# Changing a nanobody against a HicB family antitoxin

The target is a type II toxin-antitoxin system HicB family antitoxin from Eubacteriales, possibly just one domain of it.

Target sequence: MDKLYYPAIMHPEDEGGYSVWLHDVSGCISQGETLPEAVENIKDALGLYYEDAAEGKSTLPAPSAPNGAELESGEFVVMIEFSPSEYLKASSTKAVKKTLSIPAWLNNMAEAQQLNFSAVLQSALVERLNAGLSE

Starting nanobody, numbered sequentially along the chain: EVQLVESGGGLVQPGGSLRLSCAASGRTESIDSMGWFRQAPGKGRELVASIRAIRGKTYYPDSVEGRFTISRDNAKRMVYLQMNSLRAEDTAVYYCAALAPGPAGRPERYWGQGTQVTVSS

A model of the two together, with the target as the first chain:
């Protein structure tokens, strides 16, 4: 019910690898050095288009039948499964990686106490943001 | 659409280093990935490094793994190729490339004019 299946057109490149695009989603493109990589990458690109559509910035077209795409020589269709609900669940809990520098003395003391740097940072950021809002 | 301008090529001795730069302009917000290709005389172009806009995922073929590093500066719309431990077989014209949607919505690869790298004693 929640799963959508978009026809993706795979185009083998002279330099090796594949370029790929969704027949139904204009501008949704990617590439990969292998077929599995190209599939993974176009799903990532589709996810970003879905985010824009979910925010009302665009519309995500309904998938068409796989036999509706016009193919050039050597091209073929791969059906890309996409689940908006599964994508949203995965995206809403995904941590963002930040690379930071702190003084060595502070790092050494924190490590000696086995502090969880991520948890401490998250708590401090929440407190700072709430202080700004409550003021 | 997308315009690319390379710089930083030149003559270097074996074991040396060079840093190539690529400035992107035009409709850069639609770029899926950028990379560097090289073409030695009488050979086809080959990919030597790429970096995706999504999460900065990089790729290197075995021939340059550990020696070349691609990086980007999104604020300056620049992509760099740091080439270390250069060998004679790295001699080629190096092209910056970007993959973005073309007018018909199909992927289109845009190329710079190329910069010569010569590794010679």
């Amino acid at each position: 019910m929640d799963k959508l299946y978009y026809p993706a057109i795979m185009h083998p490149e002279d330099e090796g690898g594949y370029s790929v695009w969704l027949h139904d989603v204009s501008g949704c493109i990617s590439q990969g050095e292998t077929l599995p990589e190209a599939v993974e990458n176009i799903k990532d690109a589709l996810g970003l288009y879905y985010e824009d559509a979910a925010e009302g910035k665009s519309t995500l077209p309904a998938p068409s039948a796989p036999n509706g795409a016009e193919l050039e020589s050597g091209e073929f269709v791969v059906m890309i499964e996409f689940s908006p609900s599964e994508y949203l669940k995965a995206s809403s809990t995904k941590a963002v990686k930040k690379t930071l520098s702190i003084p060595a003395w502070l790092n050494n003391m924190a490590e000696a106490q086995q502090l969880n740097f991520s948890a401490v940072l998250q708590s401090a950021l929440v407190e700072r943001l709430n202080a700004g809002l409550s003021e | 659409e997308v315009q690319l301008v390379e710089s930083g090529g030149g003559l270097v001795q074996p074991g040396g280093s060079l840093r190539l730069s690529c400035a992107a302009s035009g409709r850069t917000e639609s770029i899926d990935s950028m990379g560097w290709f090289r073409q030695a005389p009488g050979k086809g172009r080959e990919l030597v490094a790429s970096i995706r806009a999504i999460r900065g995922k990089t790729y290197y073929p075995d021939s340059v793994e550990g020696r070349f590093t691609i990086s980007r500066d999104n604020a300056k719309r620049m992509v760099y190729l740091q080439m270390n431990s250069l060998r004679a077989e790295d001699t080629a014209v190096y092209y910056c490339a970007a993959l973005a949607p073309g007018p018909a919505g199909r992927p289109e690869r845009y190329w710079g004019q190329g910069t010569q790298v010569t590794v010679s004693s």

All structures and binding effects here were predicted by computation, and none was measured.

## Ile54 to Ala and Pro101 to Val

The first variant changed the nanobody's Ile54 to Ala in CDR2 and Pro101 to Val in CDR3, and the modelled interaction got stronger.

Ile54 had rested against the target's helical Asp44, Ala45 and Leu48, whereas alanine only grazed Leu48. The nanobody's neighboring Arg55 now lay against Asp44 and Leu48, perhaps using the freed space, although its Arg52 lost hydrogen bonds to target Ser30 and Asn41. Val101 kept proline's contacts with target Gly27 and Ile29. Either change could explain the gain, and both entered the baseline, the best design so far.

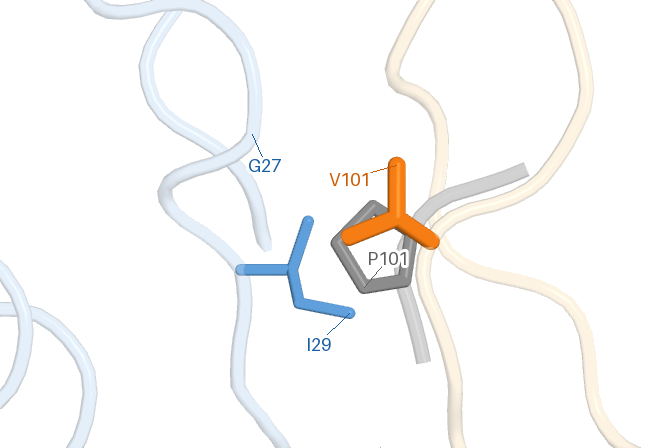
Pro101 to Val beside target Gly27 and Ile29, with the old side chain in gray, the new one in orange and target residues in blue. Each close-up shows one of several predicted models, with close polar atoms joined by dashes; the description keeps to bonds found in a majority of the models.

## Arg52 to Glu and Arg109 to Tyr

Changing Arg52 to Glu in CDR2 and Arg109 to Tyr in CDR3 made the nanobody far less likely to bind, by the model.

No reliable binding position emerged. Arg52 had formed a salt bridge with target Asp44, while Arg109 had formed one with Glu15 and hydrogen-bonded to Gln31. Removing both positive charges, and putting a negative one near Asp44, probably suited this acidic surface poorly.

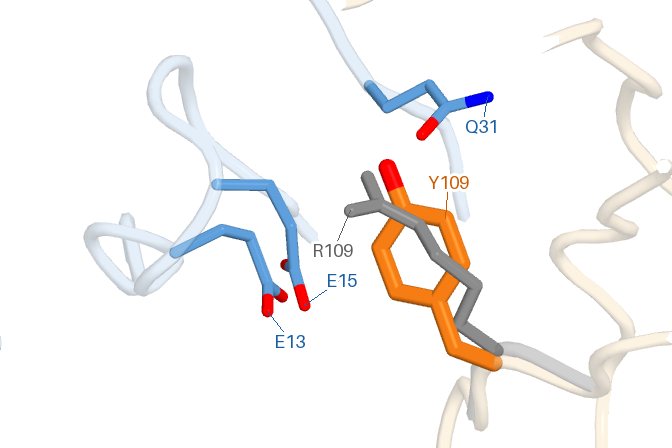
Arg109 to Tyr near target Glu13, Glu15 and Gln31, with the variant laid onto the baseline's pose.

## Arg106 to Lys and Pro107 to Ile

The calculation strongly disfavored two adjacent CDR3 changes, Arg106 to Lys and Pro107 to Ile.

Arg106 had lain against the target's Trp21 and paired with its Glu75, and Pro107 had nestled against Ser19, Trp21 and Ile29. The variant could not be placed with confidence. Lysine keeps the charge but lacks arginine's flat tip, and isoleucine lacks proline's backbone constraint, so either may have unsettled the fit.

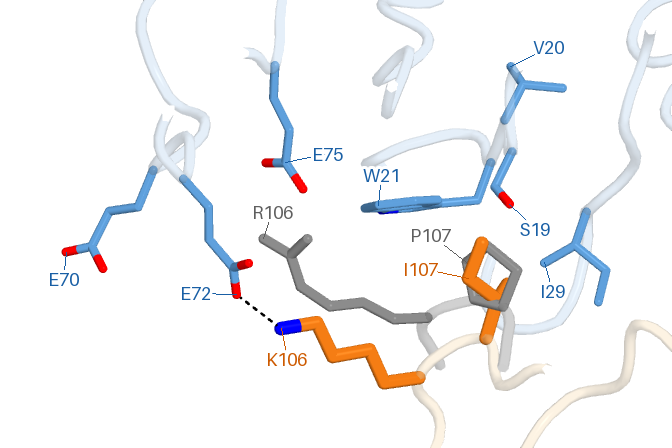
Arg106 to Lys and Pro107 to Ile among target residues including Ser19, Trp21, Ile29 and Glu75.

## Ser33 to Thr and Ala53 to Val

With Ser33 to Thr in CDR1 and Ala53 to Val in CDR2, the modelled interaction strengthened.

Serine had hydrogen-bonded to target Gln31, and threonine, with its extra methyl group, sat against that residue instead. Position 53 had no stable target contact either way. The nanobody's Arg52 regained its hydrogen bond to target Ser30, while Arg106 lost its salt bridge to Glu75. Local packing may have improved, though neither change was tried alone. Both joined the baseline.

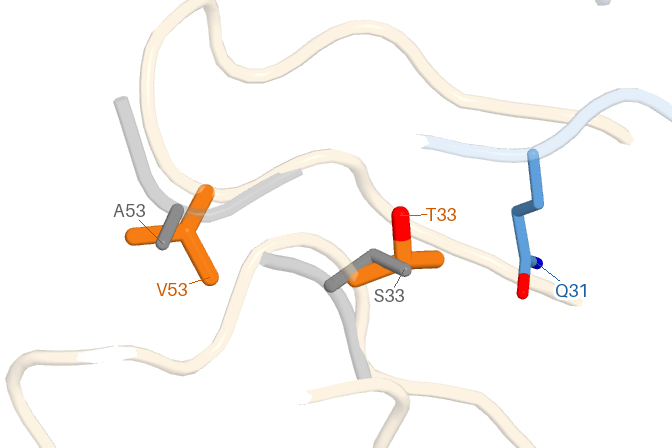
Ser33 to Thr and Ala53 to Val, shown with target Gln31.

## Ala54 to Thr and Leu99 to Ile

Ala54 to Thr, paired with Leu99 to Ile in CDR3, weakened the modelled interaction.

Threonine made fuller contact with target Leu48. However, leucine had spanned Ile29, Ser30 and Gln31 on a target strand, and isoleucine reached only Gln31. The nanobody's Arg109 also lost its hydrogen bond to Gln31. Isoleucine branches closer to the backbone, which may have cost it leucine's reach.

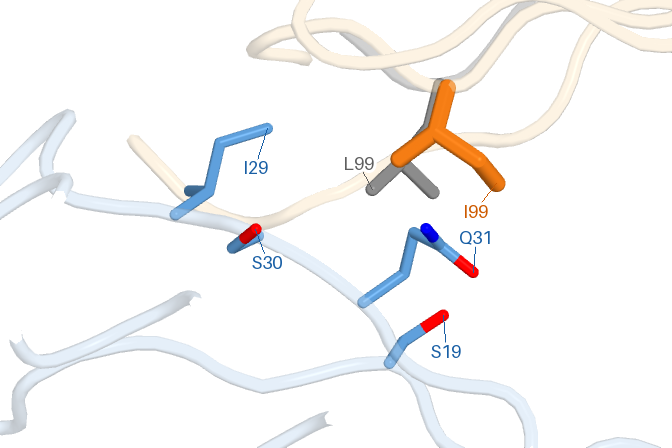
Leu99 to Ile facing target Ser19, Ile29, Ser30 and Gln31.

## Asp32 to Ile and Arg106 to Gln

Binding became much less likely, by the model, after Asp32 to Ile in CDR1 and Arg106 to Gln.

Asp32 had touched target Ile29 and Ser30 and hydrogen-bonded to the latter, something isoleucine's side chain cannot do. Glutamine is shorter than the arginine that had covered target Trp21, and uncharged. Either loss might explain why the variant found no dependable fit.

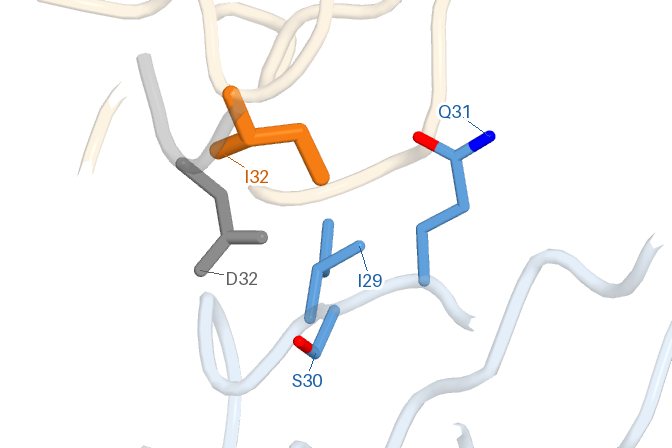
Asp32 to Ile next to target Ile29, Ser30 and Gln31.

## Ala54 to Phe and Leu99 to Val

The next variant combined Ala54 to Phe with Leu99 to Val, and its modelled interaction was far weaker.

Phenylalanine met target Leu48, but the nanobody's Arg55 lost its contact there, suggesting crowding. Valine, shorter than leucine, merely brushed target Ile29 and Gln31. The nanobody's Asp32 also came away from Ile29, and Arg52 lost its hydrogen bond to Ser30.

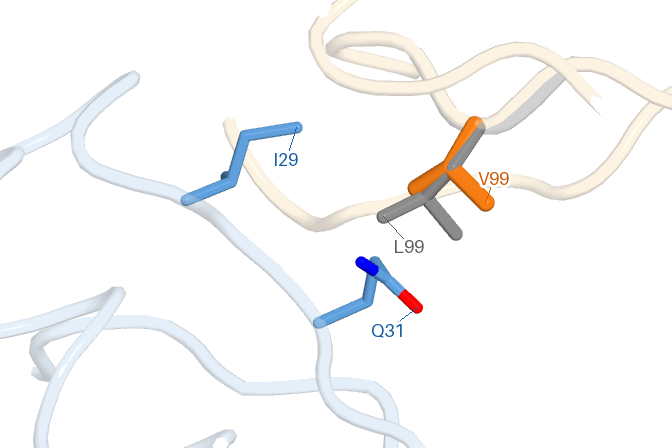
Leu99 to Val near target Ile29 and Gln31, with the baseline laid onto the variant's pose.

## Asp32 to Leu and Leu99 to Asn

Asp32 to Leu together with Leu99 to Asn was heavily disfavored by the calculation.

Both original residues had contacted target Ile29 and Ser30, and without them the binding position was uncertain. Swapping polar and hydrophobic roles preserved approximate size, but probably sacrificed both aspartate's hydrogen bond and leucine's nonpolar fit.

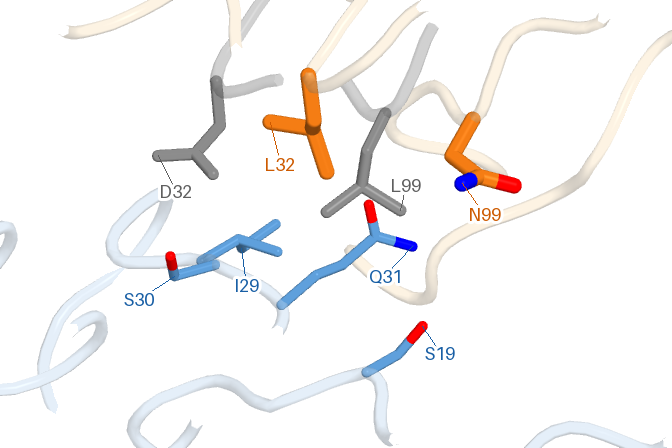
Asp32 to Leu and Leu99 to Asn beside target Ser19, Ile29, Ser30 and Gln31.

## Arg55 to Asp and Leu99 to Phe

The model rated a variant carrying Arg55 to Asp and Leu99 to Phe as far less likely to bind.

It produced no trustworthy arrangement of the complex. Arg55 had touched target Leu48 and formed a salt bridge with Asp44, which an aspartate would tend to repel. Phenylalanine stayed hydrophobic but may have been the wrong shape for leucine's place on the target strand.

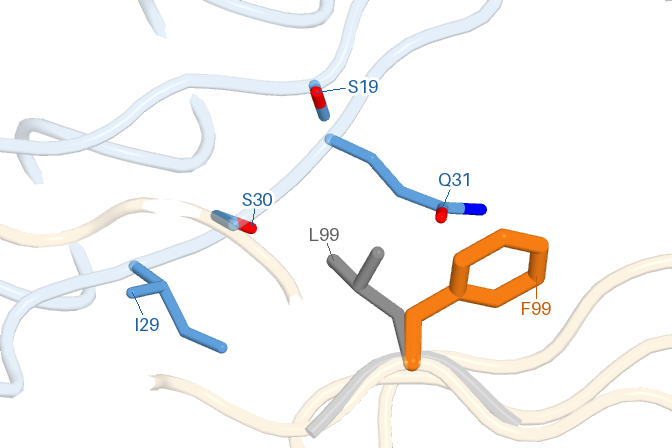
Leu99 to Phe near target Ser19, Ile29, Ser30 and Gln31, with the variant laid onto the baseline's pose.

## Met34 to Val and Gly56 to Asp

Met34 to Val in CDR1 and Gly56 to Asp in CDR2 were favored by the calculation.

Neither position held a lasting target contact before or after. Elsewhere, the nanobody's Arg52 recovered a hydrogen bond to the backbone of target Asn41, and Leu99 traded Ile29 for Ser19. Arg55 lost its close packing with Asp44 but kept the salt bridge, while Arg109 lost its bridge to Glu15. These shifts don't clearly explain the gain, which may reflect loop shape. Both changes entered the baseline.

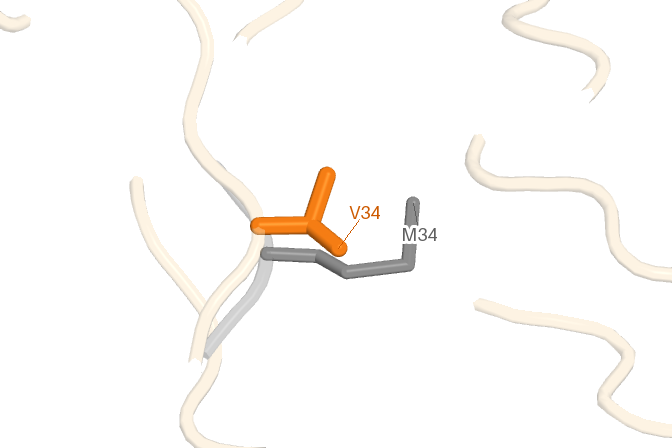
Met34 to Val, with no target residue close enough to be drawn.

## Arg52 to Lys and Arg106 to Tyr

The modelled interaction weakened sharply with Arg52 to Lys and Arg106 to Tyr.

Lysine still hydrogen-bonded to target Ser30 and touched Asn41, but lost the Asp44 salt bridge and the bond to Asn41's backbone. Tyrosine retained the contact with target Trp21. The nanobody's Asp32 let go of Ser30, and Leu99 of Ser19. Positive charge alone seemed insufficient at position 52, where arginine's forked tip could engage several partners at once.

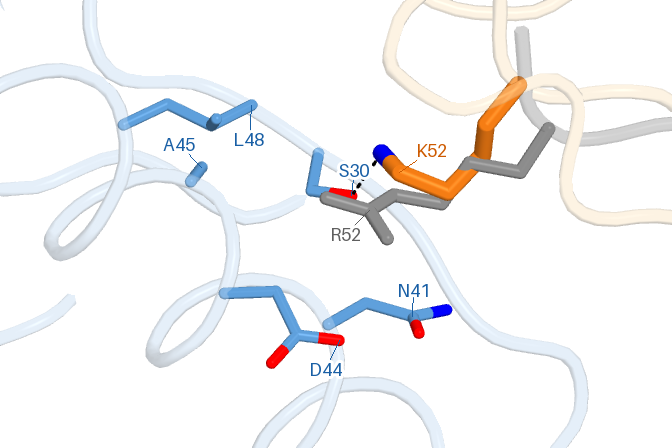
Arg52 to Lys among target Ser30, Asn41, Asp44, Ala45 and Leu48.

## Arg52 to Ser and Pro107 to Phe

Arg52 to Ser, combined with Pro107 to Phe, left the nanobody much less likely to bind, by the model.

No convincing placement was found. Serine was presumably too short to link target Ser30, Asn41 and Asp44 as arginine had, and phenylalanine may have overfilled proline's spot against Ser19, Trp21 and Ile29.

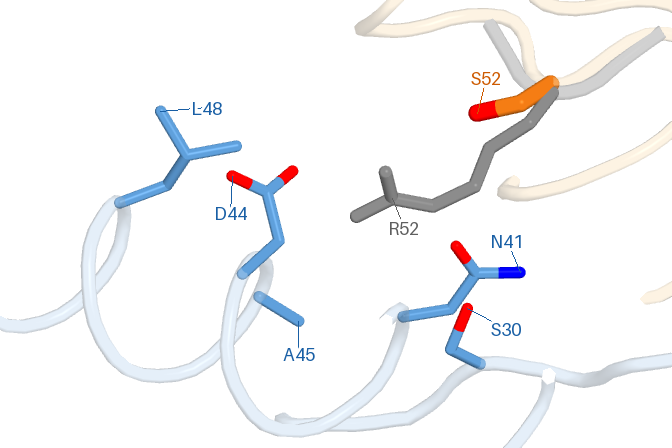
Arg52 to Ser near target Ser30, Asn41 and Asp44, with the variant laid onto the baseline's pose.

## Asp32 to Tyr and Lys57 to Leu

Changing Asp32 to Tyr and CDR2's Lys57 to Leu was strongly disfavored by the calculation.

The model could not settle on a binding position. Lys57 had formed a salt bridge with target Glu40, which leucine cannot make. Tyrosine can hydrogen-bond, but its long ring was unlikely to reproduce aspartate's close approach to target Ser30.

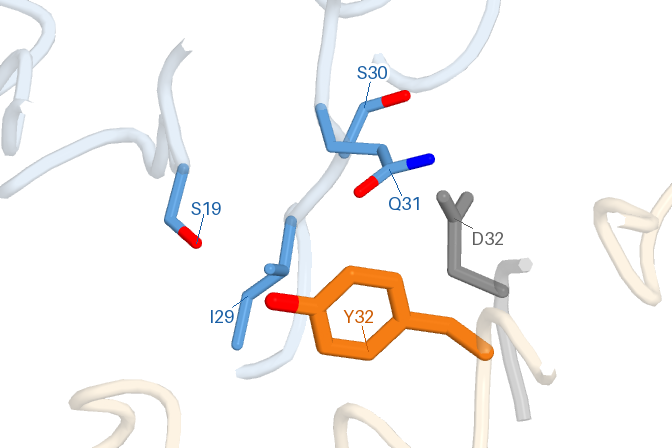
Asp32 to Tyr beside target Ser19, Ile29, Ser30 and Gln31.

## Arg52 to Met and Arg55 to Asn

Two CDR2 changes, Arg52 to Met and Arg55 to Asn, gave a weaker modelled interaction.

Methionine kept only the contact with target Asn41, and asparagine had no consistent partner, so neither salt bridge to Asp44 survived. The nanobody's Asp32 and Leu99 also lost target Ser30. A new hydrogen bond from its Lys57 to Asn41 apparently could not compensate.

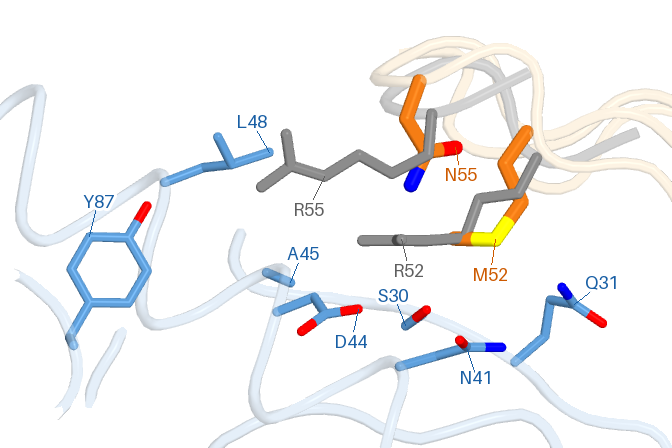
Arg52 to Met and Arg55 to Asn near target residues including Ser30, Asn41, Asp44 and Leu48.

## Thr33 to Tyr and Lys57 to Asn

The calculation disfavored Thr33 to Tyr with Lys57 to Asn.

Tyrosine still touched target Gln31, but asparagine gave up the Glu40 salt bridge. The nanobody's Asp32 and Leu99 lost packing against target Ser30, and Gly105 lost a backbone hydrogen bond with Gly27. Those losses seemed to outweigh Leu99 regaining Ile29 and Arg106 pairing with target Glu72 and Glu75.

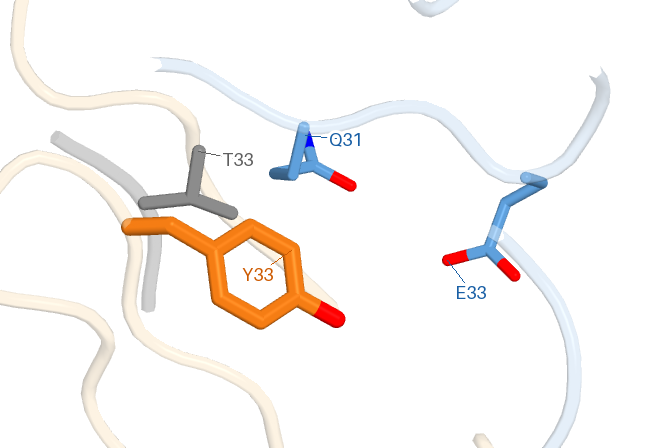
Thr33 to Tyr beside target Gln31 and Glu33.

## The final design

The best design carried Ser33 to Thr, Met34 to Val, Ala53 to Val, Ile54 to Ala, Gly56 to Asp and Pro101 to Val. It was far more likely to bind than the starting nanobody, by the model, and its interface was confidently predicted.

Final sequence: EVQLVESGGGLVQPGGSLRLSCAASGRTESIDTVGWFRQAPGKGRELVASIRVARDKTYYPDSVEGRFTISRDNAKRMVYLQMNSLRAEDTAVYYCAALAVGPAGRPERYWGQGTQVTVSS

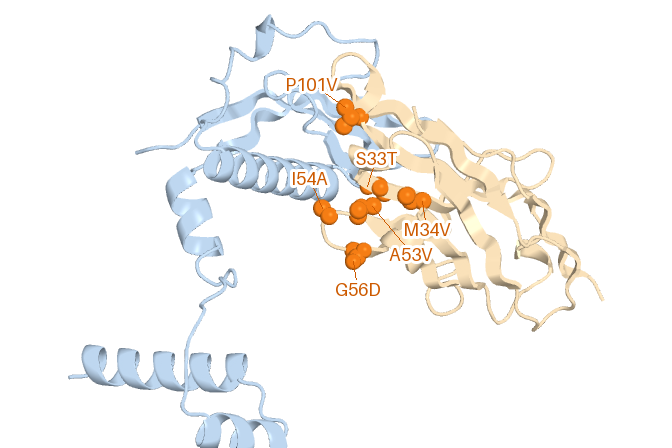
The final complex, with the target in pale blue, the nanobody in pale orange and side chains that differ from the start as orange spheres.

## What the predictions favor against this target

Because changes came in pairs, preferences at single positions remain inferences.

Facing the target's acidic helix, the predictions favor long, positive side chains: Arg52 linking target Ser30, Asn41 and Asp44, Arg55 pairing with Asp44, and Lys57 with Glu40. A small residue at nanobody position 54 may leave Arg55 room beside target Leu48.

Along the target's strands, they favor Asp32 for its hydrogen bond to Ser30, a compact Thr33 against Gln31, and Leu99 across Ser19, Ser30 and Gln31. The nanobody's Val101 covers Gly27 and Ile29, its Gly105 bonds to Gly27's backbone, and its Arg106 and Pro107 rest against Trp21. Framework contacts, never varied, put Phe37 and Trp111 against target Glu15 and Leu47 against Glu33.

The predictions argue against removing the CDR2 positive charges, putting hydrophobic or aromatic residues at position 32, or enlarging position 54. Every variant that replaced Arg52, Leu99, Arg106 or Pro107 was disfavored, even with substitutes as similar as lysine for arginine or isoleucine for leucine.